A binder for this site must satisfy two kinds of chemistry at once. Greasy side chains from strands and helices form a patch that rewards shape and hydrophobic contact, while polar and charged groups around it lose water when covered and need partners in return. The target is a flavodoxin-like domain-containing protein from a member of the Spirochaetota.

Target sequence: MRVALIAFIDKPDRRVQNIMQKMANAAASKGNQVDAINGNEDLVNTRLTVYDYIAVCTRPQGLFGGKLPRRISDFLATSGTISGKKGCALVLKSGFSSAKTCKNLMKALEAEGLMLDYFDIVGDEDHAALVGKKIG

The binder is a nanobody, numbered sequentially along the chain shown.

Starting nanobody, the first reference: EVQLVESGGGLVQPGGSLRLSCVGSGRTFSINSTGWYRQAPGQEPEFLARIFQSGNTNYADSVKGRFTISRDLAKSTVYLQMDYLKPEDTAVYYCNAFILATLSYAWGQGTQVTVSS

This is the structural model for those sequences.
């Protein structure tokens, strides 16, 4: 499948970088074409319509509250329709708000019409490899 | 490390064409996408086009239909074909590469394009 792996992550540390690379590699090893997209880059007219599967990955903002980066909704509003496509919600484990953040991410993606078939909170590279096999 | 070098800029008449090249060296296998930007004096940088690993392309409205991004993977080179050039296309043109392993960009040094009669 053609997979968009979209990252909304500020100031990634080495752990986050390794998790992202491991997920992308695992998804590709299953025969997917994986495009890694920096969701925080101010790209106009990103063409999400060409992908079969949309994976969105973010990190909780702060230790509590589960707020999403506003950039997520802004990016999806300008990237063409994802309504009816399959996809997943992924949160990089951080603090105590990862579960709330994941719930809010799922709601935001479903509001755009994405048909979620998977979600997870990802804490390390071994887990990332398993998650990557679920993408696509 | 990834290094990028732009070339192909120059002086061209309105209505003319140029092809810019962005040649990558170093760990080019780690590049997830390559994009083109431009910056005129006193202006903010402007996104123009990006090509992803899959071959999917993305264009700013201001250049759609006139500019075409393409690549030659064997040469680790990404091109920007610019047609029907106008004086407002005058700028320094930069390429960059998105690298997922660092979630960061490598930038070229830029090439000047001047559209003037």
């Amino acid at each position: 499948m053609r997979v968009a792996l979209i990252a909304f992550i500020d100031k990634p540390d080495r752990r986050v970088q390794n998790i992202m690379q491991k997920m992308a590699n695992a998804a590709a090893s299953k025969g997917n074409q994986v495009d890694a997209i920096n969701g925080n880059e101010d790209l106009v007219n990103t063409r999400l319509t060409v992908y079969d599967y949309i994976a969105v990955c973010t990190r909780p903002q702060g230790l509590f509250g589960g707020k999403l980066p506003r950039r997520i909704s802004d990016f999806l509003a300008t990237s063409g329709t994802i309504s009816g496509k399959k996809g997943c919600a992924l949160v990089l484990k951080s603090g105590f708000s990862s579960a709330k953040t994941c719930k809010n991410l799922m709601k935001a993606l479903e509001a755009e019409g994405l048909m979620l078939d998977y979600f997870d909170i990802v804490g390390d590279e071994d887990h990332a490899a398993l998650v990557g096999k679920k993408i696509g | 490390e990834v290094q990028l070098v732009e070339s192909g800029g120059g002086l061209v008449q309105p209505g003319g064409s140029l092809r810019l090249s962005c040649v990558g060296s170093g760990r080019t296998f780690s590049i997830n996408s390559t994009g083109w930007y431009r910056q005129a004096p006193g202006q903010e940088p402007e996104f123009l086009a990006r090509i992803f690993q899959s071959g999917n392309t993305n264009y700013a409205d201001s250049v759609k239909g006139r500019f075409t991004i393409s690549r030659d993977l064997a040469k680790s080179t990404v091109y920007l074909q610019m047609d029907y050039l106008k004086p407002e296309d005058t700028a320094v043109y930069y390429c960059n590469a998105f690298i997922l392993a660092t979630l960061s960009y490598a930038w070229g040094q830029g090439t000047q394009v001047t559209v003037s009669s």

On the target, Leu5, Ala7, Met20, Ala24, Ala36 and Val50 supply much of the greasy surface, with Gln17, Gln21, Asn38 and Thr46 as polar neighbors and Arg2, Asp35 and Glu41 as charged ones. Nothing here is measured in a lab: the structures are modelled, and each effect is called from a structure prediction model's own interface score.

The first variant carries N56R in CDR2 with L100F and L103N in CDR3. In the reference, the binder's Asn56 hydrogen-bonds to target Tyr51, Leu100 rests on target Met20 and Ala36, and Leu103 touches target Pro12. The three mutations together are expected to enhance affinity, and this variant becomes the reference. Arg56 keeps the Tyr51 bond and adds a salt bridge to target Asp35. Phe100 reaches target Leu5, Ala7, Met20, Ala24 and Ala36, and Asn103's side chain hydrogen-bonds to the backbone of target Ala7 and Ile9 and to Asn38. The pose also shifts, and some backbone hydrogen bonds disappear. A larger greasy ring and a better-paired polar group plausibly help, but the shares cannot be separated.

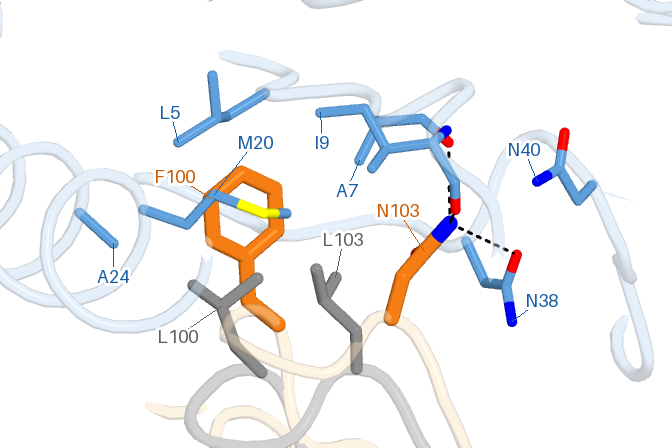
L100F and L103N in close-up, with the old side chains in gray, the new ones in orange and target residues Leu5, Ala7, Ile9, Met20, Ala24, Asn38 and Asn40 in blue. Here and below, any dashes link polar atoms that lie close in one sampled model; the text follows the consensus of the predictions, so the two can differ.

The second variant combines N58D in CDR2 with N103Y in CDR3. Binder Asn58 has no steady target contact at this point, whereas Asn103 holds the hydrogen bonds just described. Computed binding goes down by a large margin, so the reference stays. Yet Asp58 gains a hydrogen bond to target Thr46, and Tyr103 keeps bonds to Ala7, Ile9 and Asn38 while spreading over Pro12 and Met20. Binder Phe98 does lose its packing on target Ala36 and Ile37, but the contacts alone do not explain so large a drop.

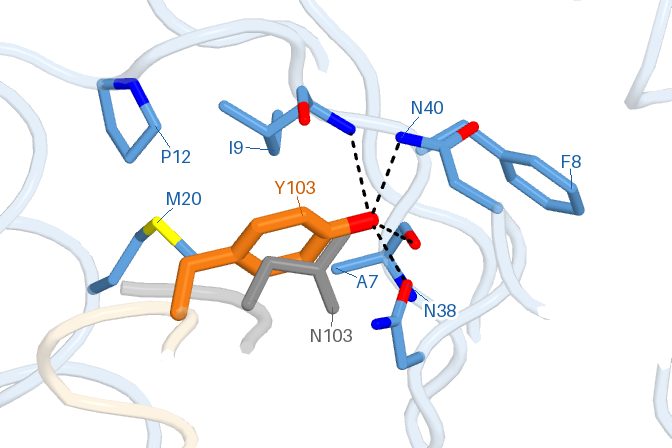
N103Y beside target residues Ala7, Phe8, Ile9, Pro12, Met20, Asn38 and Asn40.

S30R is a single mutation in CDR1, where the binder's Ser30 makes no steady contact with the target. It ranks better and is carried forward as the reference. Arg30 hydrogen-bonds to target Gln17, and the binder's Ala101 now packs against that same glutamine. The likely reason is simple: a long polar side chain reaches a polar partner that serine is too short to meet.

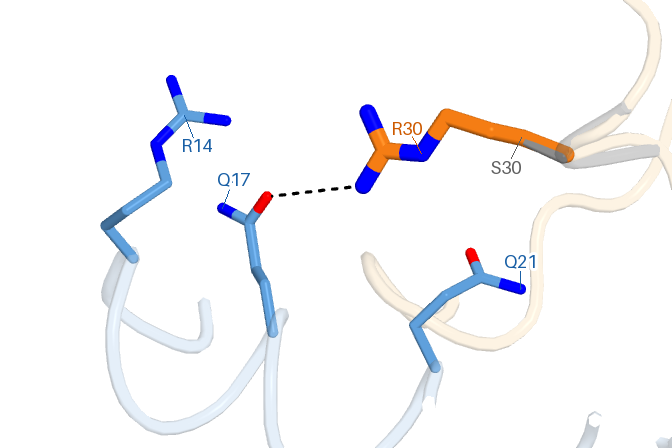
S30R near target residues Arg14, Gln17 and Gln21.

Another variant pairs R56L in CDR2 with T102Q in CDR3. Binder Arg56 has its salt bridge to target Asp35 and its hydrogen bond to Tyr51, but it also lies close to target Arg2, a like charge. Binder Thr102 packs on target Gln17. Together the two mutations are predicted to boost binding, and they enter the reference. Leu56 settles on target Val50 and Tyr51, while Gln102 makes only slight contact. Arg30 loses its bond to Gln17, but binder Asn58 now hydrogen-bonds to Thr46. Trading a partly repelled charge for greasy contact may be what helps, though T102Q's share is unknown.

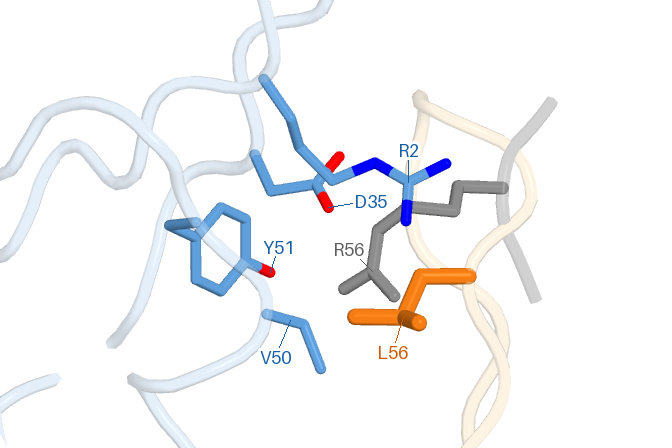
R56L near target residues Arg2, Asp35, Val50 and Tyr51.

F100L tests one CDR3 position alone. The binder's Phe100 lies against target Leu5, Ala7, Met20, Ala24 and Ala36. The result is a large predicted loss, and the reference is unchanged. Leu100 touches only Met20 and Ala36, and Asn103 loses its bond to target Asn38. Leucine is greasy too, so the smaller area it covers is the likely problem.

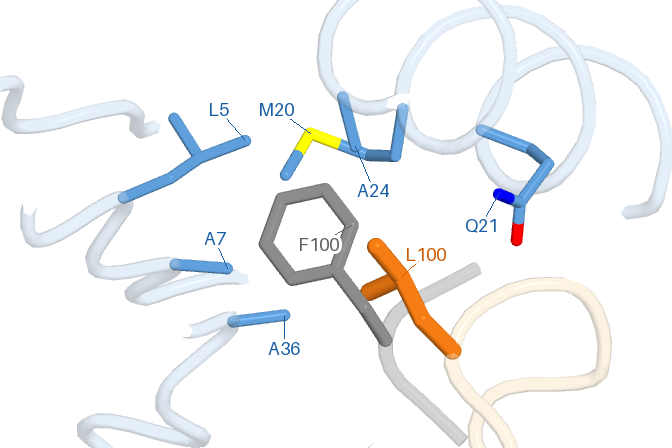
F100L among target residues Leu5, Ala7, Met20, Gln21, Ala24 and Ala36.

F52K and N58Y in CDR2 are joined by A101S in CDR3. In the reference, binder Phe52 packs on target Asp35, Asn58 hydrogen-bonds to Thr46, and Ala101 packs on Gln21. This combination ranks far worse and is not kept. Lys52 still lies on Asp35, Tyr58 packs on target Thr46 and Arg47 without the hydrogen bond, and Ser101 touches Gln17 and Gln21. The pose shifts, and binder Asn32 comes away from target Ala36. An opposite charge beside Asp35 is evidently not enough to rescue the set, but no single mutation can be blamed.

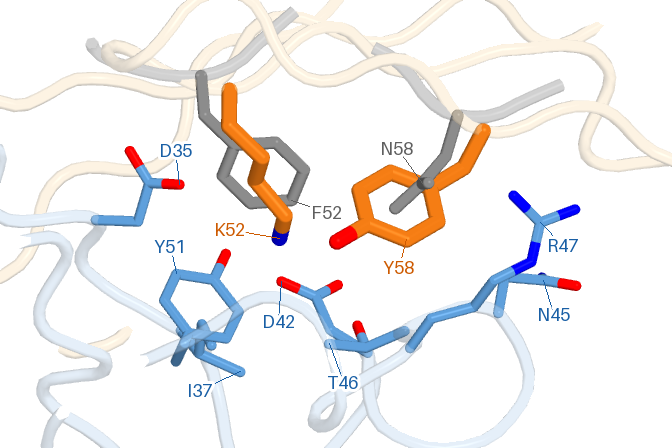
F52K and N58Y near target residues Asp35, Ile37, Asp42, Asn45, Thr46, Arg47 and Tyr51.

A101G removes a single methyl group from CDR3, the one with which the binder's Ala101 packs on target Gln21. Small as the change is, it is expected to reduce affinity greatly, and the reference holds. Gly101 has only faint contact with its surroundings, and the neighboring Asn103 loses its hydrogen bond to target Asn38. Glycine offers less to pack and makes the backbone more flexible, which may unsettle the loop.

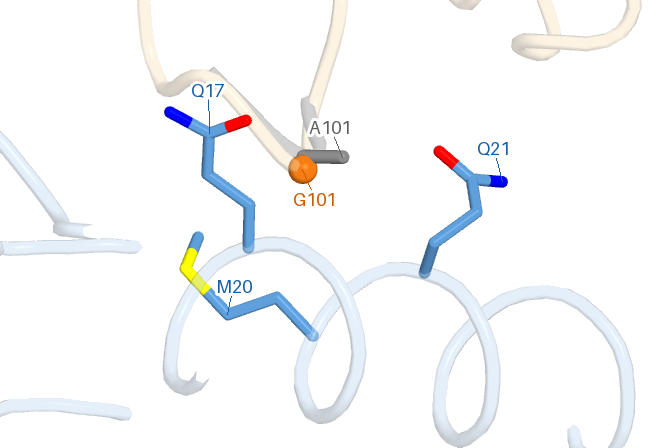
A101G near target residues Gln17, Met20 and Gln21.

N32S in CDR1, N58S in CDR2 and Y105I in CDR3 come together. Binder Asn32 packs on target Ala36, Asn58 bonds to Thr46, and Tyr105 both hydrogen-bonds to and packs on Glu41. Computed binding falls steeply, leaving the reference as it was. Ser32 hardly meets Ala36, Ser58 bonds instead to the backbone of target Asn45, and Ile105 packs on Glu41 but cannot hydrogen-bond to it. The pose moves too. Lost polar pairing is a plausible cause, shared among three mutations.

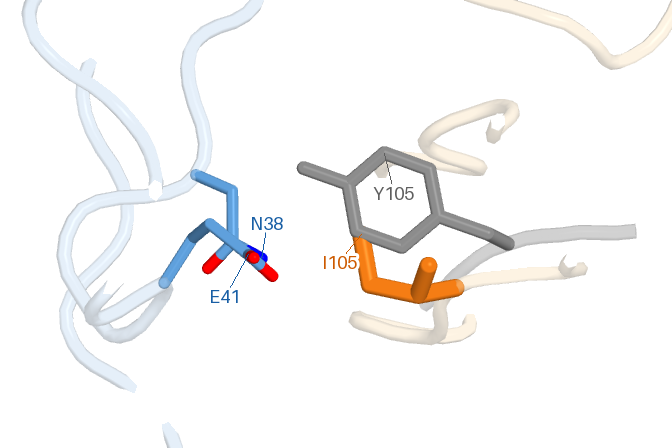
Y105I near target residues Asn38 and Glu41.

Y59W in CDR2 accompanies A101M in CDR3. The binder's Tyr59 uses its backbone to hydrogen-bond to target Asn45, and Ala101 packs on Gln21. The pair ranks much worse, so neither mutation is adopted. Met101 still packs on Gln21, but Trp59 loses the Asn45 bond, and hydrogen bonds from binder Gln53 to Asp35 and from Asn58 to Thr46 vanish. The added bulk may disturb this polar network; which residue does so is unresolved.

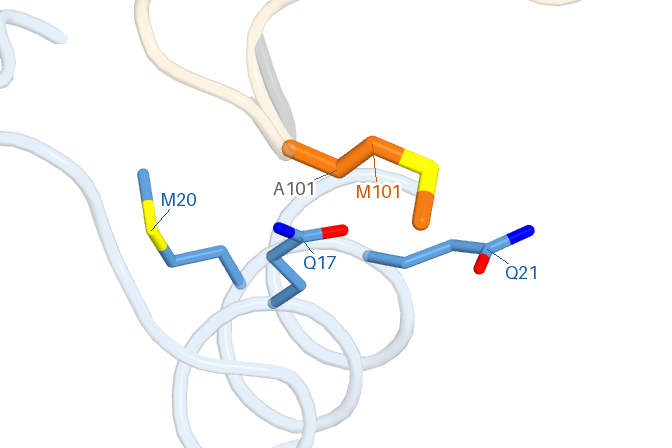
A101M near target residues Gln17, Met20 and Gln21.

Y105L acts alone on the tyrosine that hydrogen-bonds to and packs on target Glu41. It brings a large predicted loss, and the reference remains. Leu105 makes only weak contact with Asn38 and Glu41, and the Gln53 and Asn58 hydrogen bonds to the target go as well. Leucine has neither the ring nor the hydroxyl, a likely handicap beside a charged residue.

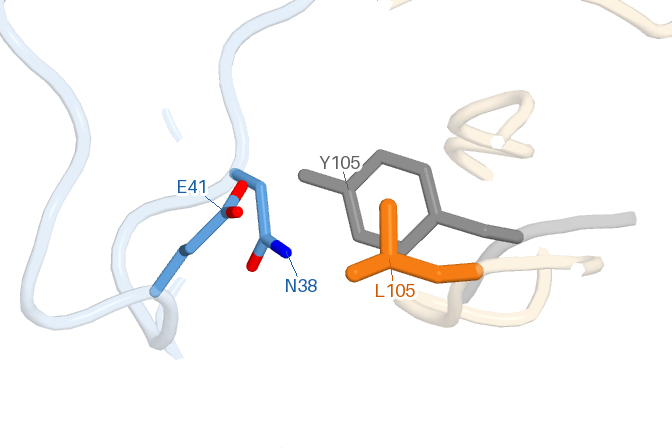
Y105L near target residues Asn38 and Glu41.

Three mutations follow as a set: R30S in CDR1, S54D in CDR2 and Y105N in CDR3. Binder Arg30 now only grazes target Gln17 and Gln21; Ser54 packs on Gln33 and hydrogen-bonds to Asp35 through both backbone and side chain; Tyr105 holds Glu41. Predicted binding drops sharply, and the reference stands. The model finds no dependable placement, so new contacts cannot be read. Asp54 would put a negative charge near negative Asp35, one possible contributor among three.

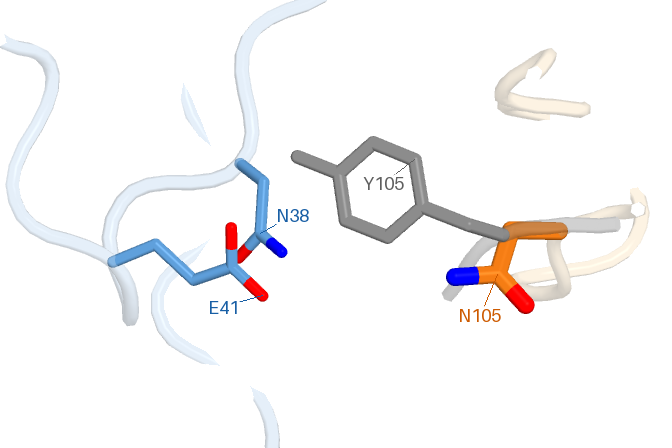
Y105N, with the variant laid onto the earlier design's pose, near target residues Asn38 and Glu41.

Y105F changes tyrosine only by removing its hydroxyl, the group able to hydrogen-bond to target Glu41. This variant is predicted to diminish binding strongly and is set aside. Phe105 still packs on Glu41 and adds Asn38, but the hydrogen bond is gone, as are those from Gln53 and Asn58. With the ring retained, the missing hydroxyl is the likely culprit.

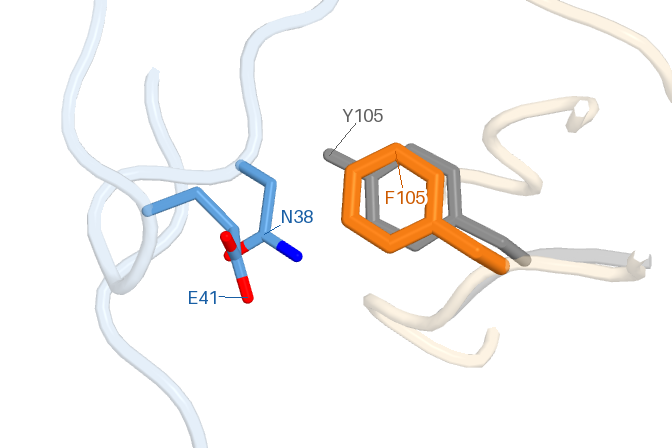
Y105F near target residues Asn38 and Glu41.

F100Y makes the opposite change, adding a hydroxyl to the binder's Phe100 in its greasy surroundings of target Leu5, Ala7, Met20, Ala24 and Ala36. Again the predicted loss is large, and Phe100 stays in the reference. No trustworthy pose emerges, so the cause must be inferred: a polar group is probably costly to bury there without a partner.

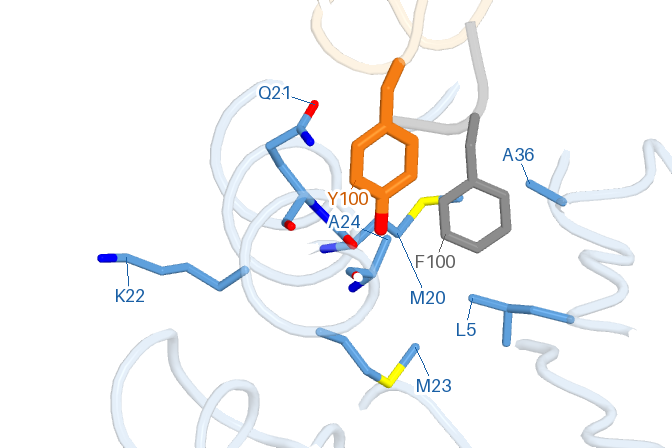
F100Y, with the variant laid onto the earlier design's pose, near target residues Leu5, Met20, Gln21, Lys22, Met23, Ala24 and Ala36.

L56A and N58T in CDR2 are combined with N103L in CDR3. Binder Leu56 packs on target Val50 and Tyr51, Asn58 bonds to Thr46, and Asn103 bonds to the backbone of Ala7 and Ile9 and to Asn38. The variant ranks worse, a plain loss, and the reference is retained. Ala56 makes little contact, Thr58 turns to target Asn45, and Leu103 packs on Ala7, Ile9, Pro12 and Met20 without any of the hydrogen bonds. Unpaired polar groups and lost greasy area could both matter, and the mutations are not separated.

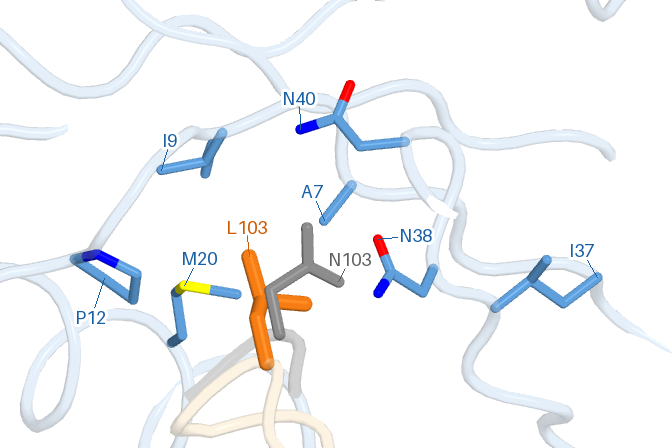
N103L near target residues Ala7, Ile9, Pro12, Met20, Ile37, Asn38 and Asn40.

N58F, alone, replaces the CDR2 asparagine that hydrogen-bonds to target Thr46. Computed binding goes down heavily, and Asn58 is kept. The whole pose is different: Phe58 now packs on target Cys102, Lys103, Met106 and Phe119, away from the original site. Phenylalanine cannot replace the polar bond, and its greasy ring may favor other surroundings.

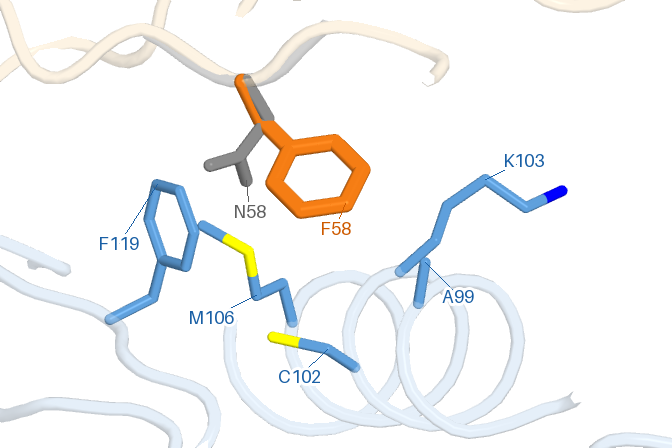
N58F in its new pose, with the old binder laid onto it, near target residues Ala99, Cys102, Lys103, Met106 and Phe119.

F52W in CDR2 joins Y105E in CDR3. Binder Phe52 packs on target Asp35, and Tyr105 packs on and hydrogen-bonds to Glu41. The pair ranks far worse, and the reference does not change. Its placement is too uncertain to interpret, but Glu105 would set like charges near each other at Glu41, a plausible penalty. The effect of F52W remains unknown.

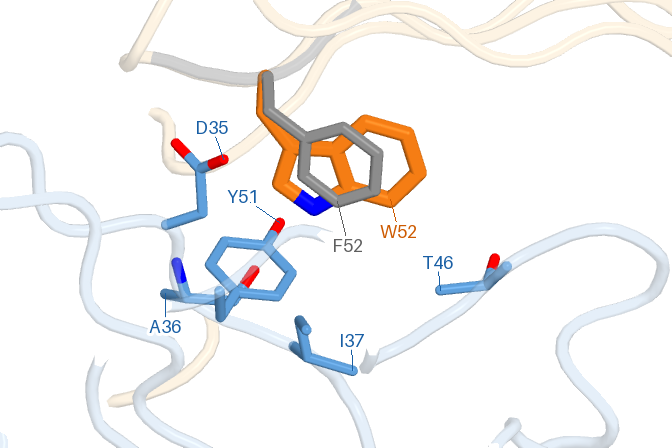
F52W, with the variant laid onto the earlier design's pose, near target residues Asp35, Ala36, Ile37, Thr46 and Tyr51.

N58L in CDR2 appears with F100V and Y105N in CDR3. These replace the asparagine bonded to target Thr46, the phenylalanine in the greasy patch and the tyrosine on Glu41. A large loss is predicted, so all three original residues remain. The model again gives no reliable pose. Valine's smaller surface and the loss of two polar partners fit the result, without showing which counts most.

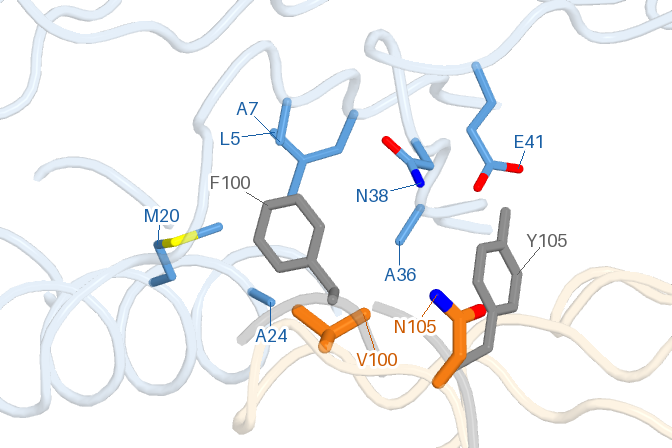
F100V and Y105N, with the variant laid onto the earlier design's pose, near target residues Leu5, Ala7, Met20, Ala24, Ala36, Asn38 and Glu41.

The overall best is therefore the reference formed by R56L and T102Q on top of the earlier gains. It differs from the start by S30R, N56L, L100F, L103N and T102Q, and its computed binding is far better.

Final sequence: EVQLVESGGGLVQPGGSLRLSCVGSGRTFRINSTGWYRQAPGQEPEFLARIFQSGLTNYADSVKGRFTISRDLAKSTVYLQMDYLKPEDTAVYYCNAFIFAQNSYAWGQGTQVTVSS

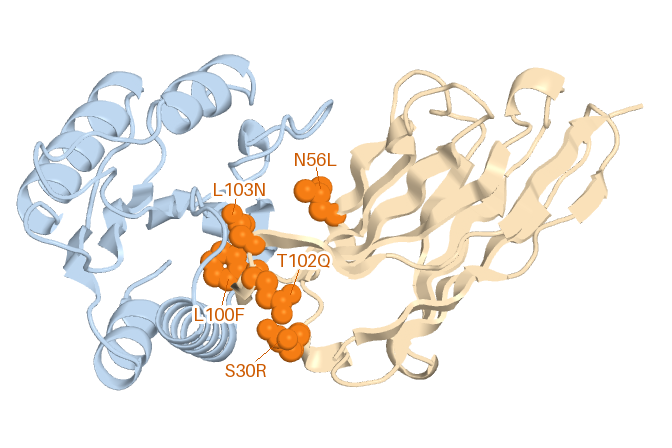
The whole final complex, with the target in pale blue, the binder in pale orange and the side chains that differ from the start as orange spheres.

What the predictions favor is a greasy center with exact polar partners around it. Binder position 100 wants phenylalanine: leucine alone covers less, and tyrosine alone also fails. Position 105 wants tyrosine, since neither leucine nor phenylalanine suffices and the hydroxyl appears to matter beside target Glu41. Position 101 favors alanine over glycine; serine and methionine appear only in losing combinations.

At 103, asparagine suits the mix of backbone and polar partners, though its evidence always comes with other mutations. At 58, asparagine fits near target Thr46, and phenylalanine alone is clearly disfavored. At 56, a medium-sized greasy residue such as leucine looks better than arginine near target Arg2, with T102Q sharing that gain. Arginine at 30 helps when introduced, even though its hydrogen bond later fades. Phe52 and Ser54 are best left in place near target Asp35, with the doubt that their replacements were never tested alone.

The predictions advise against shrinking the central ring, placing a hydroxyl in the greasy patch, removing the polar partner of Glu41, or adding negative charge near Asp35 or Glu41, though this last point rests on combined mutations. More contacts do not guarantee a better rank, as the Tyr103 variant shows.